A tyrosine in one of the target's loops was the most distinctive residue of this site, offering a binder both an aromatic face and a hydroxyl group. The target was a DUF3892 domain-containing protein from Lactococcus, possibly just one domain of it, and the binder was a 114-residue nanobody. All structures and binding effects here were computed, not measured at the bench.

Target: MANYQITHIRVSDNNATSTEKITHVKILANDPAYTVNDIIGLIQQGHQFFYTTTPYQTTKSFIEVATSSLGNKYIRTKANYTTRDNLLSLPRF

Starting nanobody: QVQLVETGGGLVQPGGSLRLSCTASGFTFSSMIMTWYRQAPGKQRELVAVIDDSGKYTNYTDSVRGRFTISRDNTKNMVYLQMNSLKPEDTAVYYCNVLGIDSWGQGTQVTVSS

Backbone model:
């Protein structure tokens, strides 16, 4: 099972406070960005995506697909931990 | 160890069609997400299409949606890009790649010109 690391995010709003605003991501070892819709579709096919809060790989935070109150799909950190969602803390591009 | 060989490029008139092929070796092809990228002169490489290991998920950049089709044959370790209704803006070197691996072949040149 391949696990893909998200390294950077792009948001639609410079003041984004919700992962619902993420539009694109970069994957480790790949230059071009992928749309959030690609990531959603790949997760729904059983592929796994994660990020880390440090460059030294101390803890992997896995990504899940969620649905907003308006019915739009987005990505967020899986709710298996008591820590807050740090996906928005990834470097922007 | 990863080797990617793109073929099928050429010179074609606007509105024409080409089929690109990518042969991949040095990894377990049937378990990998495959992509096509292109790079026009003076521009950054951009993602064109993606296909997952089973072929059930596909997607495309907006400028090619409805004109290009990505497919794969896991028995032959091949990924394809069928390009229809080609436009001058599609002129680029086309590369295949494996998600999560920064390894590139030489690419194949596609030129759309009257």
């Amino acid at each position: 099972m391949a696990n893909y690391q998200i390294t950077h995010i792009r948001v639609s709003d410079n003041n984004a406070t919700s992962t619902e605003k993420i539009t694109h991501v970069k994957i480790l070892a790949n230059d071009p960005a992928y749309t959030v819709n690609d990531i959603i579709g790949l997760i729904q096919q059983g592929h796994q995506f994660f990020y880390t809060t440090t460059p030294y790989q101390t803890t992997k935070s896995f990504i899940e697909v969620a649905t907003s109150s308006l019915g739009n799909k987005y990505i967020r950190t899986k709710a298996n931990y008591t820590t807050r969602d740090n996906l928005l803390s990834l470097p922007r591009f | 160890q990863v080797q990617l060989v793109e073929t099928g490029g050429g010179l074609v008139q606007p509105g024409g069609s080409l089929r690109l092929s990518c042969t991949a070796s040095g990894f377990t092809f049937s378990s990998m997400i495959m992509t096509w990228y292109r790079q026009a002169p003076g521009k950054q490489r951009e993602l064109v299409a993606v296909i997952d290991d089973s072929g059930k998920y596909t997607n495309y950049t907006d400028s090619v949606r409805g004109r290009f089709t990505i497919s794969r044959d896991n028995t032959k370790n091949m990924v394809y890009l069928q390009m229809n209704s080609l436009k001058p803006e599609d002129t680029a070197v086309y590369y295949c790649n494996v998600l999560g691996i920064d390894s590139w072949g030489q690419g194949t040149q596609v030129t759309v010109s009257s």

That tyrosine was the target's Tyr34, and it lay against the binder's Thr35, Tyr37, Leu47 and Leu99. Numbering runs sequentially along each chain, not by an antibody scheme. Every mutation was in the binder and was made on the running best, initially this starting sequence.

## Design 1: Ile33Glu and Gly100Tyr

Basically, Ile33Glu with Gly100Tyr pushed predicted binding sharply downward. In CDR1, Ile33 had rested against the target's Tyr4, Leu42 and His47, while in CDR3 the Gly100 backbone had hydrogen-bonded to the target's Asn30. The variant could not be placed reliably. A charge in a greasy patch or a ring replacing glycine could each have been responsible.

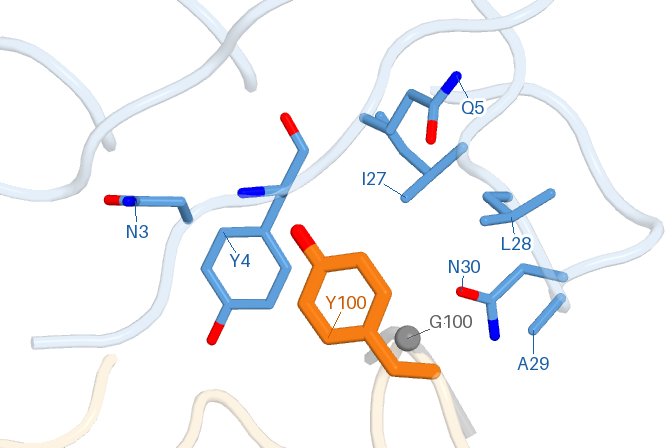
Gly100Tyr overlaid on the earlier pose near target Tyr4, Ile27 and Asn30, with the old side chain gray, the new one orange and target residues blue. Here and below, any dashes link polar atoms that lie close in one sampled model; a bond that most other predictions lack is treated as absent in the text.

## Design 2: Tyr57Val

There was reason to expect that Tyr57Val made binding much weaker. This CDR2 tyrosine had lain along the target's helix at Asp38, Gly41 and Leu42, hydrogen-bonding to Asp38 and the Asn37 backbone. No dependable pose emerged with valine, which probably lacked both the reach and the polar tip.

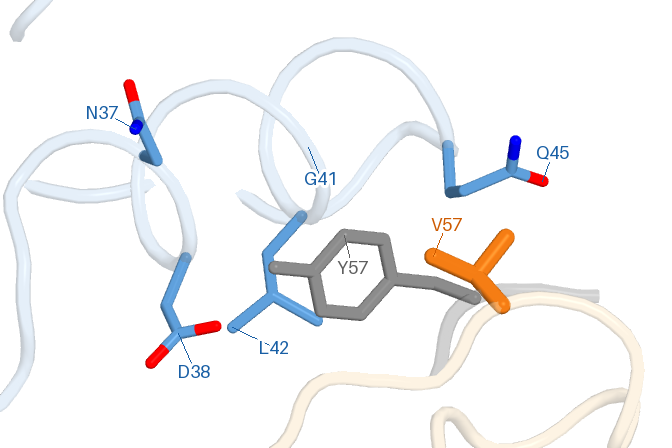
Tyr57Val overlaid on the earlier pose beside target Asp38, Gly41 and Leu42.

## Design 3: Gly100Arg

The predicted outcome of Gly100Arg for engagement of the target was a loss. Glycine's backbone bond to the target's Asn30 gave way to an uncertain pose. With the tyrosine variant also faring poorly, the starting loop may have needed glycine's flexibility or small size.

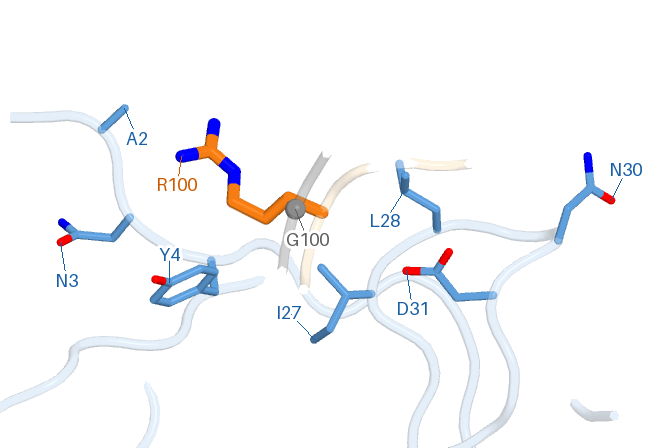
Gly100Arg with target Tyr4, Asn30 and Asp31.

## Design 4: Ile33Leu and Ile101Glu

Ile33Leu with Ile101Glu drove modelled binding steeply downward, leaving no trustworthy pose. Leucine changed the branching of the side chain that met the target's Tyr4, Leu42 and His47. Glutamate added a charge in CDR3, where Ile101 had only grazed the target's Ala29 and Asn30. Neither mutation was tried alone, so the blame stayed unassigned.

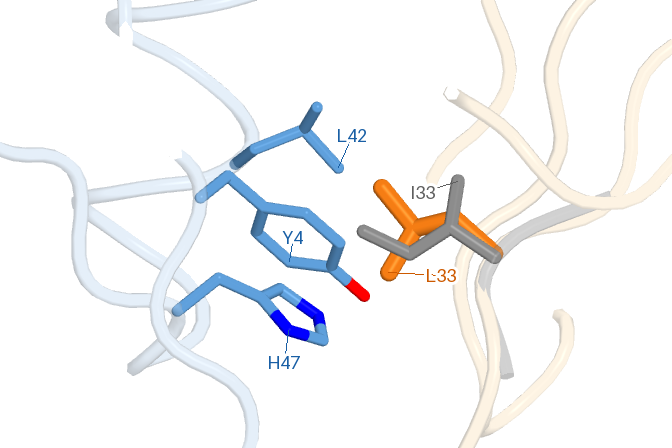
Ile33Leu overlaid on the earlier pose among target Tyr4, Leu42 and His47.

## Design 5: Leu99Phe

Leu99Phe was expected to make binding far weaker. Leu99, in CDR3, had nestled among the target's Tyr4, Ile27 and Tyr34, and the variant found no convincing placement. Phenylalanine kept the hydrophobic character, so its broad, rigid ring was the likely difficulty.

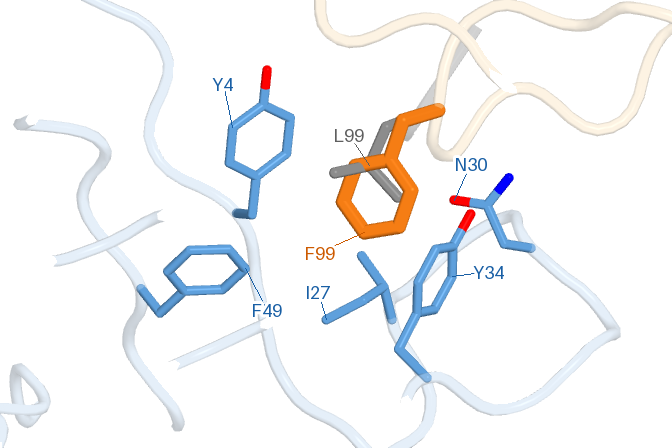
Leu99Phe overlaid on the earlier pose near target Tyr4, Ile27, Tyr34 and Phe49.

## Design 6: Asp52Glu

The computed outcome of Asp52Glu was a large loss. Asp52, in CDR2, had sat against the target's His47, whereas the glutamate variant had no well-defined position. The charge was unchanged, which suggested that one extra methylene was too much.

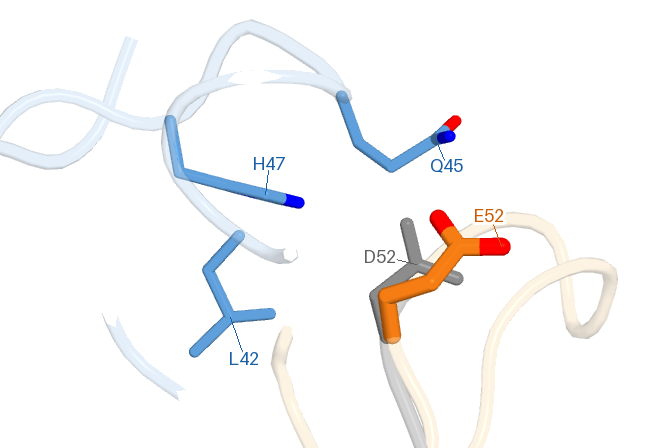
Asp52Glu overlaid on the earlier pose near target Gln45 and His47.

## Design 7: Asp52Leu

Basically, Asp52Leu sent predicted binding a long way down. Leucine branches at the same point as aspartate but offered the target's His47 nothing polar, and the pose became unreliable. Taken with glutamate, this implied that the position needed both short reach and polarity.

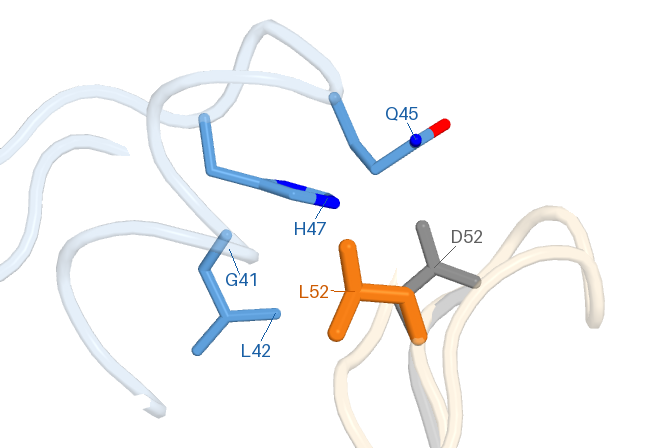
Asp52Leu overlaid on the earlier pose near target Leu42 and His47.

## Design 8: Tyr57Leu

There was reason to expect much weaker binding from Tyr57Leu. Although longer than valine, leucine could not reproduce tyrosine's hydrogen bonds to the target's Asn37 and Asp38, and no credible complex resulted. Hydrophobic bulk alone was apparently insufficient on this helix.

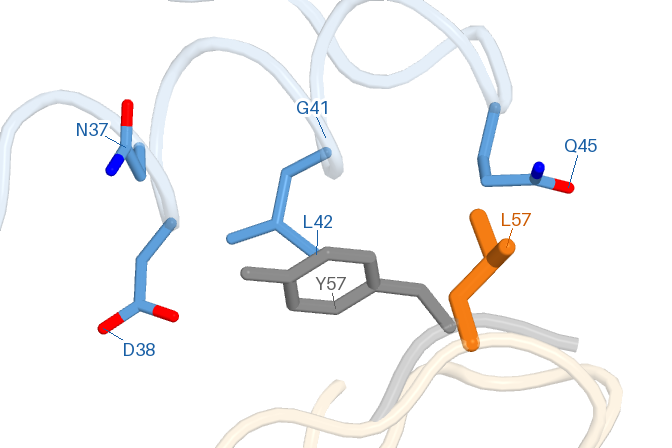
Tyr57Leu overlaid on the earlier pose beside target Asn37, Asp38 and Leu42.

## Design 9: Tyr57Asp

For predicted engagement of the target, Tyr57Asp amounted to a heavy loss, again without a settled pose. It removed the ring covering the target's Gly41 and Leu42 and put a negative charge near its Asp38, where repulsion plausibly added to the damage.

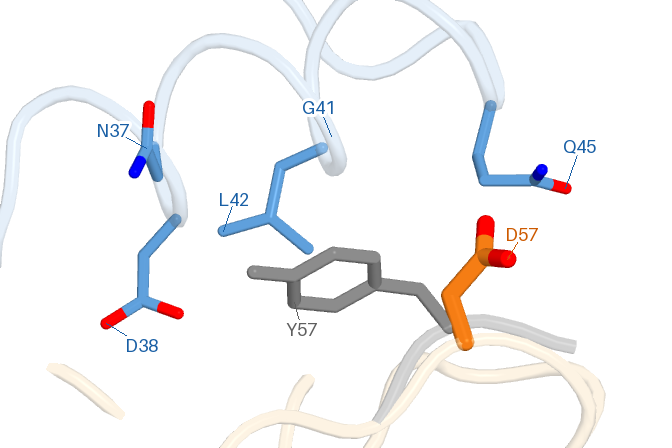
Tyr57Asp overlaid on the earlier pose beside target Asp38, Gly41 and Leu42.

## Design 10: Asn97Lys

Asn97Lys pushed predicted binding upward. At the base of CDR3, asparagine had hydrogen-bonded to the target's Asn30, and lysine instead formed a salt bridge with the target's Asp31. A long, positive side chain suited that acidic loop residue, seemingly outweighing the binder's Tyr57 no longer packing against target Asp38. This design became the running best.

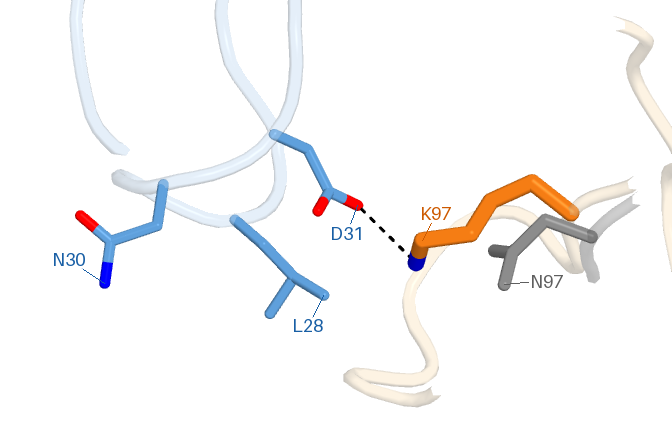
Asn97Lys with target Asn30 and Asp31.

## Design 11: Ile101Val

Ile101Val was expected to make binding neither stronger nor weaker. In the running best, Ile101 only brushed the target's Leu28 and Asp31, and valine just skimmed Leu28. The binder's Tyr57 regained its packing on target Asp38, to no evident benefit. A methyl group probably mattered little at this fringe, and Ile101 stayed.

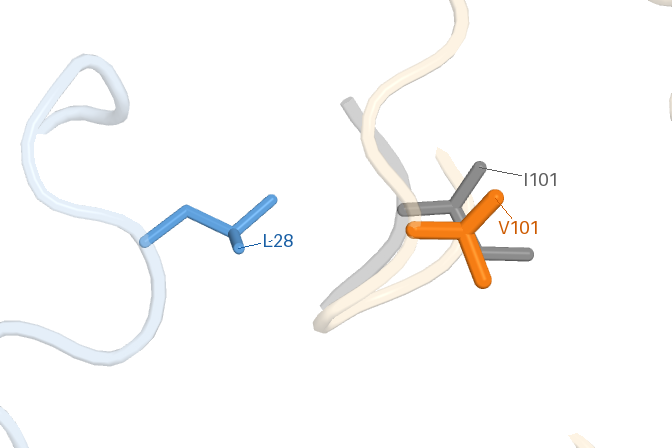
Ile101Val next to target Leu28.

## Design 12: Leu99Met

The modelled outcome of Leu99Met was an improvement. Methionine kept leucine's contacts with the target's Tyr4, Ile27 and Tyr34 and also reached its Phe49, while the binder's Thr35 picked up packing on target Tyr34. A slim, flexible chain could apparently extend into a pocket that had not suited phenylalanine. Met99 joined Lys97 in the running best.

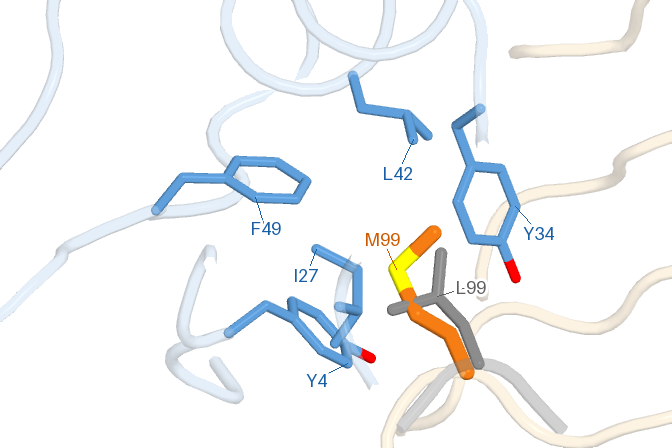
Leu99Met among target Tyr4, Ile27, Tyr34 and Phe49.

## Design 13: Tyr57Leu

Basically, Tyr57Leu, now on the Lys97 and Met99 background, pushed computed binding downward. This time leucine held tyrosine's contacts with the target's Gly41, Leu42 and Gln45, but the hydrogen bond to Asp38 disappeared. A new bond from the binder's Tyr37 to the target's Pro32 backbone did not compensate. That pointed to the tyrosine hydroxyl as valuable, and Tyr57 stayed.

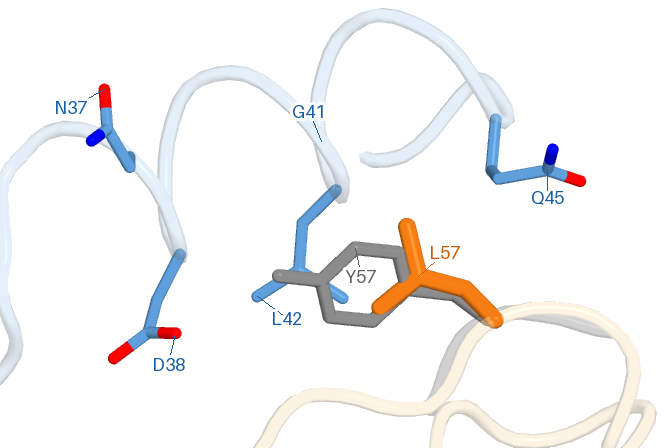
Tyr57Leu beside target Asp38, Gly41, Leu42 and Gln45.

## Design 14: Met32Trp and Thr35Val

There was reason to expect that Met32Trp with Thr35Val made binding stronger. In CDR1, Met32 had made only glancing contact with the target's Ala2 and Tyr4, whereas tryptophan's broad ring packed against both. Valine sat on the target's Tyr34 as threonine had, with a methyl replacing the hydroxyl. The binder's Tyr57 lost its packing on target Gln45, as did its Trp104 on target Pro32. Better nonpolar coverage was a plausible explanation, though neither mutation could be credited separately. Both entered the running best.

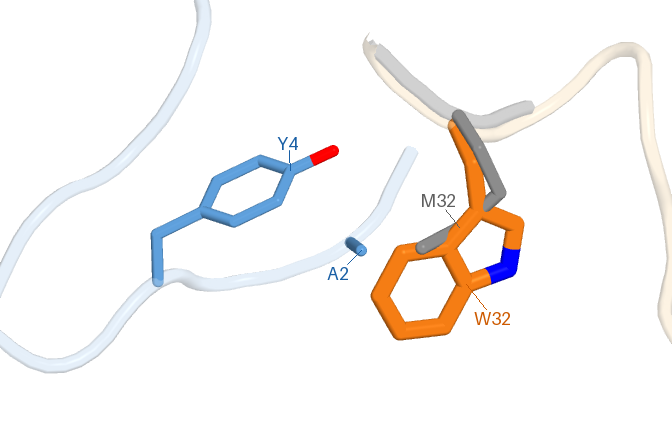
Met32Trp with target Ala2 and Tyr4.

## Design 15: Ser31Phe

The predicted outcome of Ser31Phe was a severe loss. This CDR1 serine had lightly touched the target's Met1, Ala2 and Tyr4, and with phenylalanine the binder could not be positioned with any certainty. Such faint contacts did not explain the drop, although crowding beside the binder's Trp32 was possible.

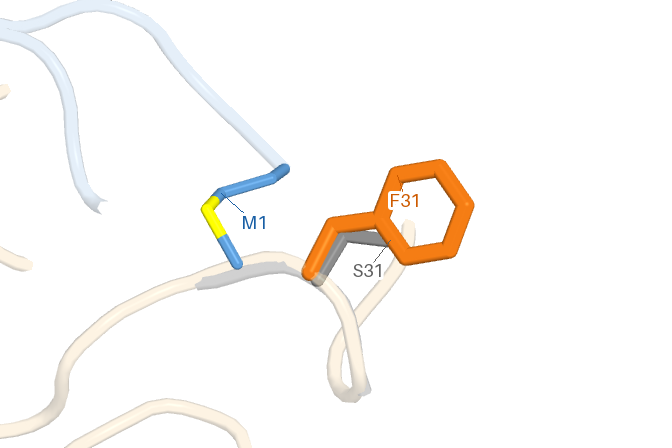
Ser31Phe overlaid on the earlier pose near target Met1.

## Design 16: Tyr57Gln

Tyr57Gln moved predicted binding downward. Glutamine kept contact with the target's Gly41 and Leu42 and added Gln45, but despite its amide it lost the hydrogen bond to Asp38. The binder's Trp104 returned to target Pro32, while its Asp53 came away from target His47. Tyrosine's rigid ring probably held a donor where no tested substitute could.

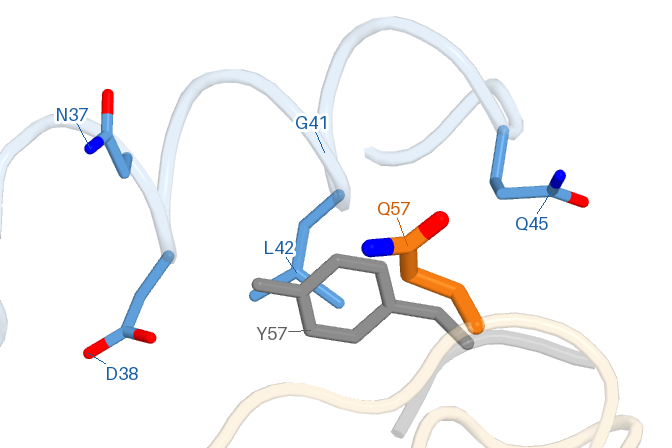
Tyr57Gln beside target Asp38, Gly41, Leu42 and Gln45.

## What the target wanted

The overall best was design 14, carrying Met32Trp, Thr35Val, Asn97Lys and Leu99Met. It was predicted to bind far better than the start, with a confidently modelled interface.

Final nanobody: QVQLVETGGGLVQPGGSLRLSCTASGFTFSSWIMVWYRQAPGKQRELVAVIDDSGKYTNYTDSVRGRFTISRDNTKNMVYLQMNSLKPEDTAVYYCKVMGIDSWGQGTQVTVSS

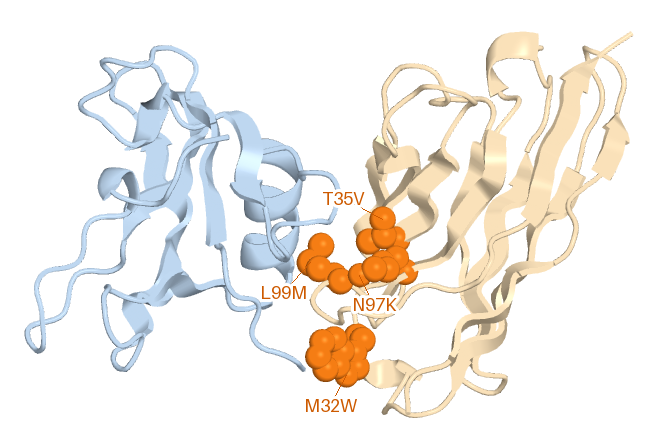
The whole final complex, with the target pale blue, the binder pale orange and side chains that differ from the start as orange spheres.

The predictions favored a close-fitting hydrophobic center. The binder's flexible Met99 reached the target's Tyr4, Ile27, Tyr34 and Phe49, while its Ile33 covered Tyr4, Leu42 and His47. A large aromatic at binder position 32 and valine at 35 were favored as a pair. Around the target's Tyr34, the binder also supplied Leu47, Val50 and a hydrogen bond from Tyr37, though none of these was varied.

Around that center, the predictions favored well-placed polar partners on the binder: Lys97 for the target's Asp31, the short Asp52 for its His47, and Tyr57, alongside Asn59, for its Asp38. The binder's Asp102 remained near the like-charged target Asp31, an untested possible liability.

The binder changes to avoid, by these predictions, were phenylalanine at 31 or 99, a bulky residue in place of Gly100, a longer or nonpolar side chain at 52, and any of the tested replacements for Tyr57.